# Shaping a minibinder's interface with a Pseudomonas cupin protein

The target is a cupin domain-containing protein from Pseudomonas. The site considered here is a group of surface loops, faced by a helical minibinder of 94 residues.

Target sequence: MDLRPSHVHVFPPSRDLPAATSPHRETLLRSGCAWNGSLYLGYPLGQPQLTVQRLSLAAHERLDWQVHPMPSALYVLKGELRLETRDGAQSTRVLEGEAAGCLMNIIHRLIAGAEPVEALLFHAGVEGMPVGLGERGEMPDA

Starting binder sequence: SMEGDPPEERERREAIVKESAERLLKIADEKKGSVDEIEKLLLLVYSLFGEKDMLDAVYEVMELEEEEGNSPEVFEKILKIVRKVAEEGLKRRQ

Folding the sequences together gives this model.
């Protein structure tokens, strides 16, 4: 294999510069409770199965009422997300670049703000357990 | 499997399920409570052991509330579901 001159287009200008970048970690979330202060009961018993989902919402779009039967977290990549309990008593905002502990066993919804939202959802579940339950039955990605 | 878990943690979870099922039966007997409390208790039990009948009960309760509204007749239907799964849940733990 000859990598001479063709490295011009295989030169990865979008690649991280290894020598100029030091390893860096920042803790975005460390919590035993959800954003509303409710304590997580524990992880479900069973064979662990992690799920990471990418959520995309248009401006003002809603992800309808849902519930997670396991500890979960979210991280907002773009935009701003509002989280609400079904009874309307509790709400919070999660801003771009922030993480939050999701509600466990409490029905809630997610609402995008004035800008489109991109977020990651992480669920610490077990095999056979759907990560989300909706009011209209099983969530599609369950 | 469940038998691989520490005995103390399994016993604690079994106690929580028993208390939750007894609360569900009390709601059904007294016909006092809310659908929200019922759903929360069923989800709690489901989250501890992953039992399918508890998940099915949550779905049935949610569907009844959404499709048929909030009435005494709907609540009675919900209480029948609740009694059945709470009794089965207690029976499994003898």
């Amino acid at each position: 294999m000859d990598l001479r001159p063709s490295h011009v287009h295989v030169f990865p200008p979008s690649r991280d510069l290894p020598a100029a970048t030091s390893p860096h970690r920042e803790t975005l979330l460390r919590s035993g409770c959800a954003w509303n202060g409710s304590l997580y009961l524990g992880y479900p018993l069973g064979q662990p199965q992690l799920t990471v989902q990418r959520l995309s919402l248009a401006a003002h779009e809603r992800l309808d009422w849902q519930v997670h039967p396991m500890p979960s977290a979210l991280y907002v990549l773009k935009g701003e997300l509002r989280l609400e309990t079904r009874d309307g008593a509790q709400s919070t905002r999660v801003l771009e670049g922030e993480a939050a502990g999701c509600l466990m066993n409490i029905i809630h919804r997610l609402i995008a703000g004035a800008e489109p939202v991109e977020a990651l959802l992480f669920h610490a579940g077990v095999e056979g357990m759907p990560v989300g339950l909706g009011e209209r039955g099983e969530m599609p990605d369950a | 499997s469940m038998e691989g878990d520490p005995p103390e943690e399994r016993e604690r979870r079994e106690a929580i399920v028993k208390e939750s099922a007894e609360r569900l039966l009390k709601i059904a007997d007294e016909k006092k409570g809310s659908v929200d409390e019922i759903e929360k208790l069923l989800l709690l039990v489901y989250s501890l052991f992953g039992e399918k009948d508890m998940l099915d009960a949550v779905y049935e309760v949610m569907e009844l509330e959404e499709e048929e509204g909030n009435s005494p007749e709907v609540f009675e239907k919900i209480l029948k579901i609740v009694r059945k799964v709470a009794e089965e849940g207690l029976k499994r733990r003898q």

The target's loops offer nonpolar side chains at L41, L45, V67, P69, I106, I107, M129, P130 and L133. Among them lie the polar N105 and the charged R86, D87 and E135. All structures and effects on binding described here come from computation, not from experiment. Each variant is built from the best design so far and compared with it.

## The first two helices and the L41 and N105 loops

The first replacement, R13→T in binder helix 1, is expected to reduce affinity. Arginine donates a hydrogen bond to the backbone of target Y43 and lies against target L45. Threonine is probably too short to do the same, although this variant cannot be placed on the target reliably.

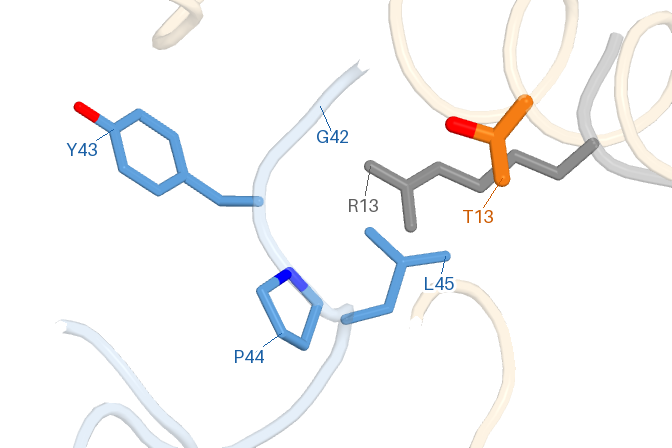
R13→T near target Y43 and L45, with the old side chain in gray, the new one in orange and target residues in blue. The close-ups each come from a single predicted structure, whose polar contacts are dashed; the description keeps to bonds found in a majority of the models.

Pairing R12→G in helix 1 with L43→Y in helix 2 comes out behind in the prediction. Binder R12 only grazes target L41, while L43 rests on target V67 and N105. Glycine might loosen the helix, or tyrosine might crowd its neighbors, but the modelled complex is uncertain and the two effects cannot be separated.

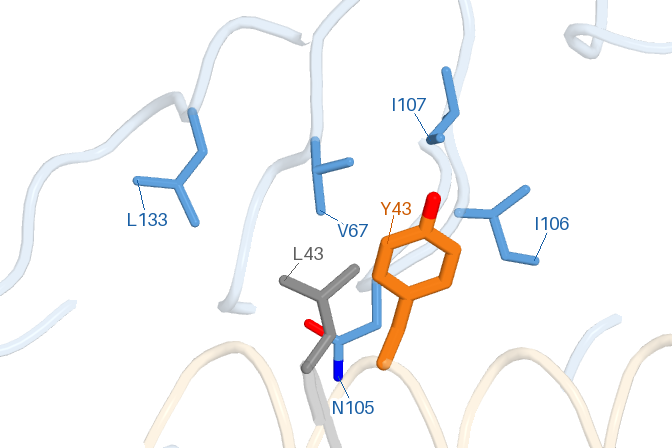
L43→Y beside target V67, N105, I107 and L133.

With L44→D in helix 2, predicted binding is greatly improved. Aspartate keeps leucine's contact with target L41 and adds a hydrogen bond to target N105. The backbone of binder L43 also bonds to N105, and binder K40 settles against target N105 and I106, though binder M62 leaves target I107. A carboxylate can accept a hydrogen bond where leucine's side chain cannot, which plausibly anchors the helix on this loop. D44 is carried forward.

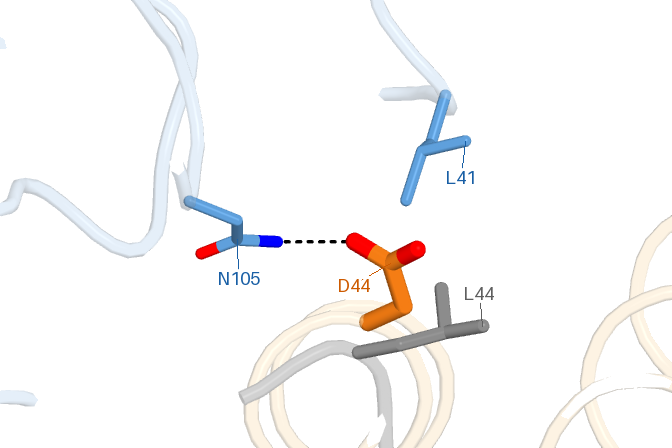
L44→D with target L41 and N105.

## Along helix 2, between target L45 and R86

One turn farther along the helix, L48→F is expected to reduce affinity. Phenylalanine retains leucine's contact with target L41, reaches G42 and forms a backbone hydrogen bond with target L45, which binder F49 now also leans on. These added contacts do not explain the setback.

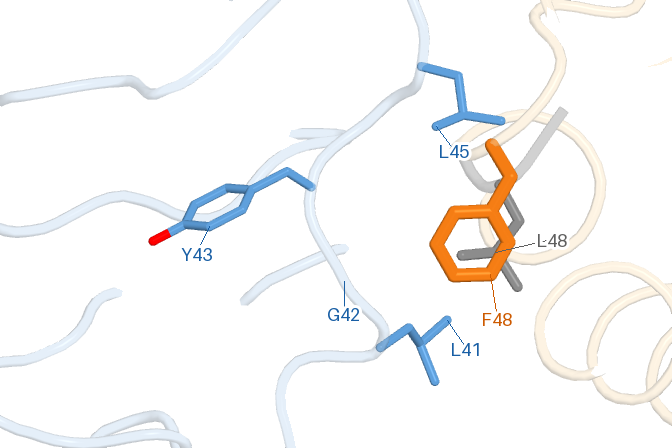
L48→F near target L41, G42 and L45.

At the other end of the helix, D36→E falls behind in the prediction. Both acids form a salt bridge with target R86. The longer, more flexible glutamate may simply cost more to hold in position.

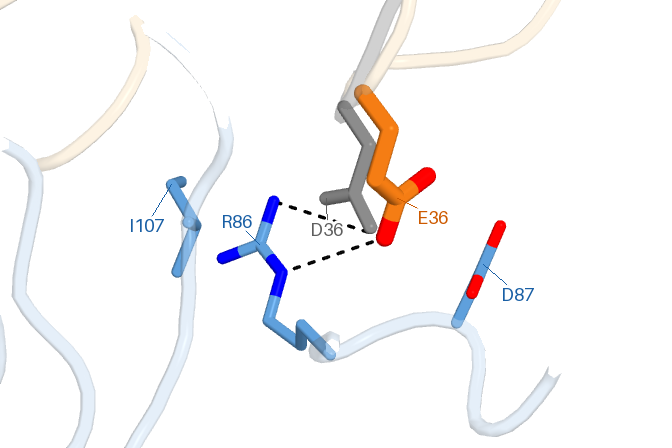
D36→E beside target R86, D87 and I107.

L48→I reduces predicted binding. Isoleucine still meets target L41, and binder F49 gains contact with target L45, but binder Y46 loses target P130. Since phenylalanine also trails leucine here, the position may depend on a particular shape as well as on nonpolar character.

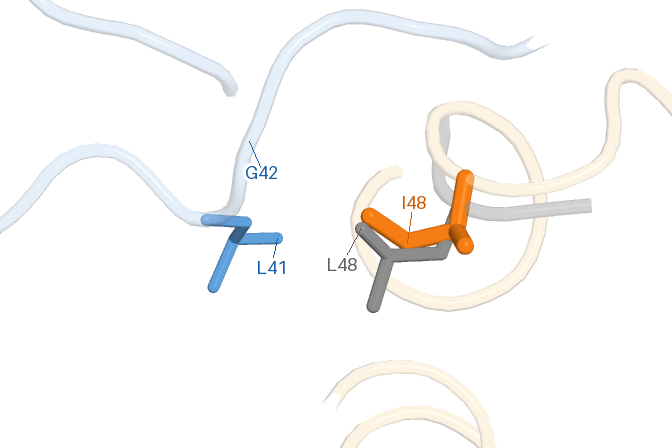
L48→I with target L41 and G42.

E39→A, also in helix 2, is expected to enhance affinity. It gives up a salt bridge with target R86 for a methyl group that just brushes target I107. Binder D36 now lies more closely against R86, and binder V58 meets target L133 as M62 leaves it. With binder D36 and E65 already paired to R86, another acid may be redundant or repel its neighbors. A39 joins D44 in the best design so far.

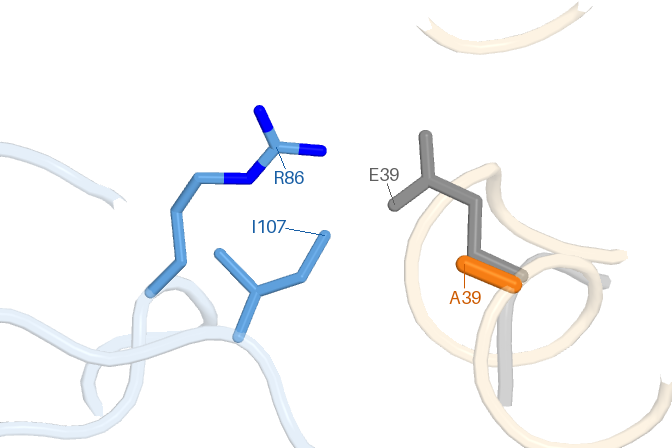
E39→A near target R86 and I107.

F49→P, at the end of helix 2, comes out far behind in the prediction. Proline makes fuller contact with target L45 than phenylalanine does. However, binder S47 loses its hydrogen bond to the backbone of target P69, and binder Y46 and V58 part from target P130 and L133, respectively. Proline lacks a backbone NH and may distort the turn that positions Y46 and S47.

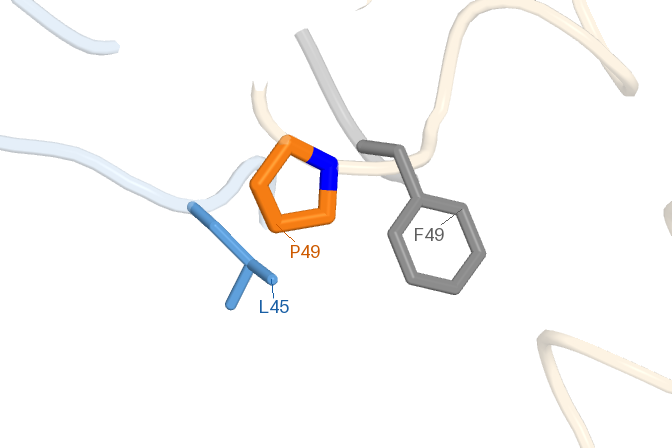
F49→P beside target L45.

Predicted binding is reduced by L43→V in the middle of the helix. Valine keeps target V67 and N105 and adds P69 and L133, but this position's backbone hydrogen bond to N105 disappears. The S47 bond to target P69 goes too, along with the same Y46 and V58 contacts. Valine is shorter and less suited to a helix, so it may seat this segment less well.

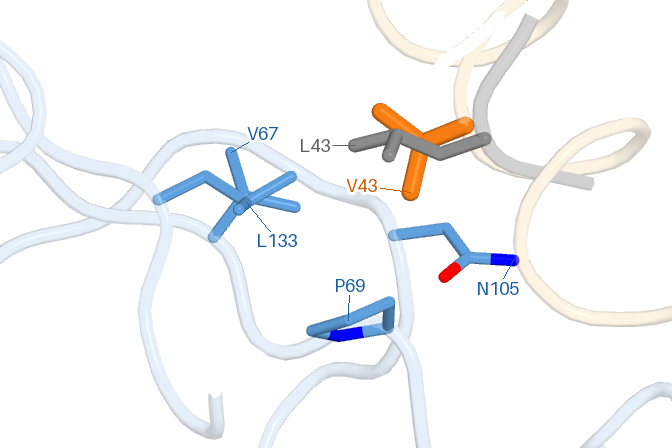
L43→V among target V67, P69, N105 and L133.

D36→Q is expected to reduce affinity sharply. The neutral amide hydrogen-bonds to target D87 and the backbone of R86, but the salt bridge is gone. The same S47, Y46 and V58 interactions are lost again. Added hydrogen bonds seem a poor substitute for a negative charge beside R86.

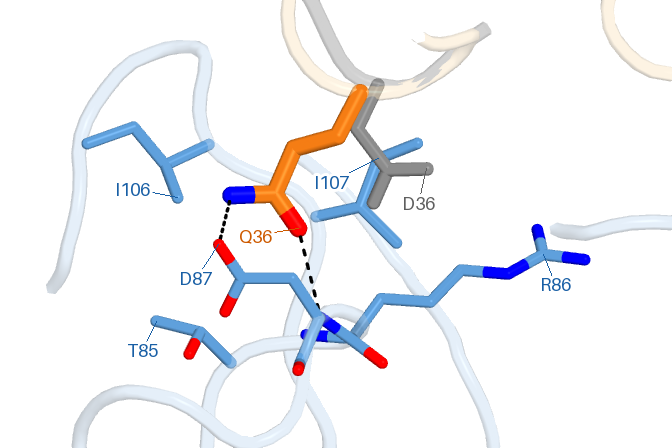
D36→Q near target T85, R86 and D87.

## Helices 2 and 3 and the loop around L133

Together, Y46→Q in helix 2 and E66→D in helix 3 greatly reduce predicted binding. The tyrosine lies across target P69, M129 and P130, while the glutamate sits against the like-charged target E135. Neither new side chain holds a lasting contact, and the binder shifts, drawing its L55 and V58 away from target L133. Aromatic rings pack well against prolines, so losing tyrosine is a plausible cause, but neither replacement is tested alone.

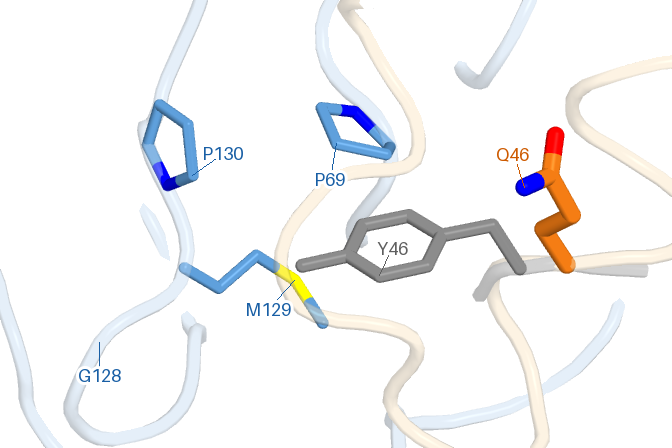
Y46→Q with target P69, M129 and P130.

The variant combining D36→Y with Y59→N in helix 3 lands far behind in the prediction. Y36 touches target R86 and D87 without a salt bridge, and N59 meets target G137 in place of L133. Binder I16, Y46 and V58 also lose contacts. Removing the charge fits the D36→Q result, though reduced nonpolar cover over L133 could contribute.

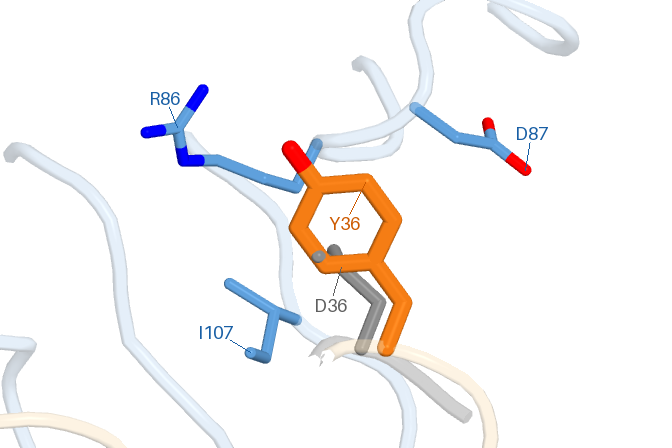
D36→Y beside target R86, D87 and I107.

Y59→I leaves predicted binding essentially unchanged. Isoleucine rests on target L133 as tyrosine does, while binder M62 gains target V67 and V58 loses L133. A nonpolar side chain appears sufficient here, with or without a ring. The best design so far keeps Y59.

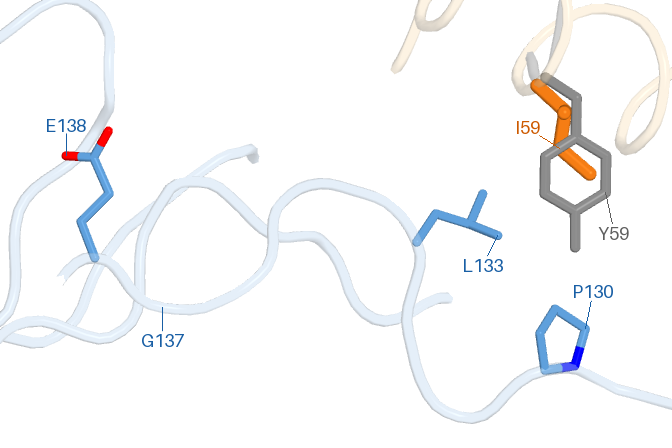
Y59→I near target P130, L133 and G137.

## The L41–L45 loop and the P130 patch

D5→L in the binder's N-terminal loop, made together with F49→T, comes out ahead in the prediction. Aspartate has no lasting partner, whereas leucine lies against target L45. Threonine, like phenylalanine, only skims that residue. The new contact between leucines is a reasonable explanation, but the pair does not isolate it. Both replacements are carried forward.

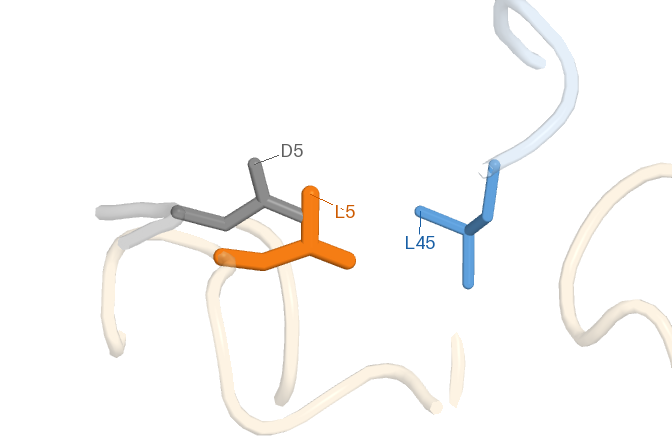
D5→L with target L45.

I16→H in helix 1 plus L55→I in helix 3 makes little difference to predicted affinity. Histidine keeps the contact with target L41, isoleucine keeps target P130 and L133, and binder R13 gains target G42. Both new side chains seem to cover much the same surface as the old ones, and neither is retained.

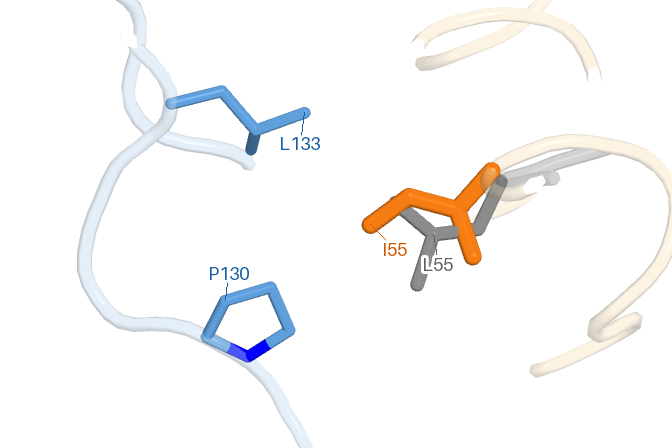
L55→I beside target P130 and L133.

## The charged edge and the middle of helix 2

D36→E with E66→Q comes out about level in the prediction. E36 preserves the salt bridge to target R86 and also touches D87. Q66 removes a negative charge beside target E135 and hydrogen-bonds to the backbone of target E135 and R136. Because D36→E alone trails in an earlier design, Q66 may be offsetting a cost, although the surrounding sequence has changed too. The pair is not kept.

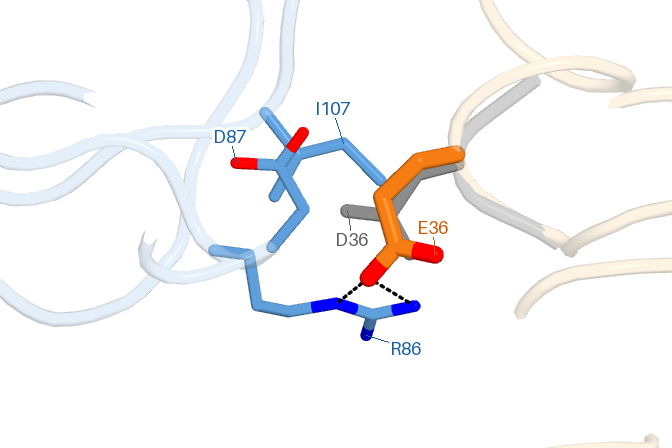
D36→E with target R86, D87 and I107.

L43→A is expected to reduce affinity. Alanine maintains the contact and backbone hydrogen bond with target N105 but no longer reaches target V67. Binder M62 gains V67, and both M62 and A39 meet target I107, apparently without making up for leucine's missing bulk.

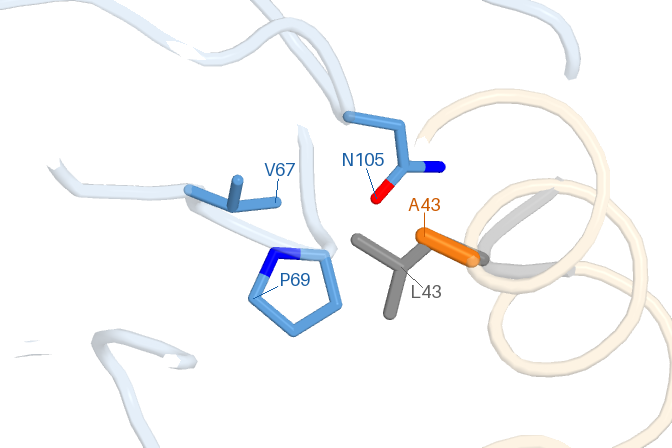
L43→A near target V67, P69 and N105.

## The whole interface

The best design overall carries D5→L, E39→A, L44→D and F49→T. Its predicted binding is far better than that of the starting design, and its interface is modelled with confidence.

Final binder sequence: SMEGLPPEERERREAIVKESAERLLKIADEKKGSVDEIAKLLLDVYSLTGEKDMLDAVYEVMELEEEEGNSPEVFEKILKIVRKVAEEGLKRRQ

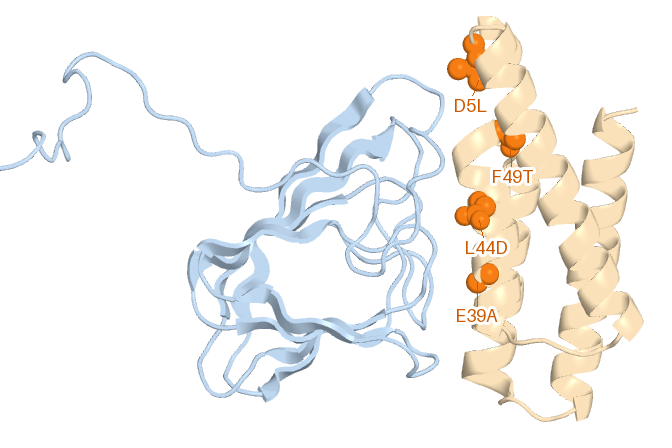
The final complex, with the target in pale blue, the binder in pale orange and side chains that differ from the start as orange spheres.

The predictions favor a binder whose second helix is hydrogen-bonded to target N105 through D44, S47 and the backbone of L43. Around these bonds, leucine does best of the residues tried at binder positions 43 and 48, facing target V67 and L41. An aromatic ring at 46 probably suits target P69, M129 and P130. Nonpolar residues at binder positions 55 and 59 cover target L133 with some freedom of shape, and leucine at 5 together with threonine at 49 suits the edge at target L45.

Beside target R86, the predictions favor an acid at binder position 36, preferably aspartate, with E65 supplying another salt bridge and alanine preferred to glutamate at 39. They disfavor a neutral side chain at 36, proline at 49, threonine in place of R13, and smaller residues at 43. They also give no reward for extra contacts as such, since several variants touch more of the target at the replaced position and still fall behind.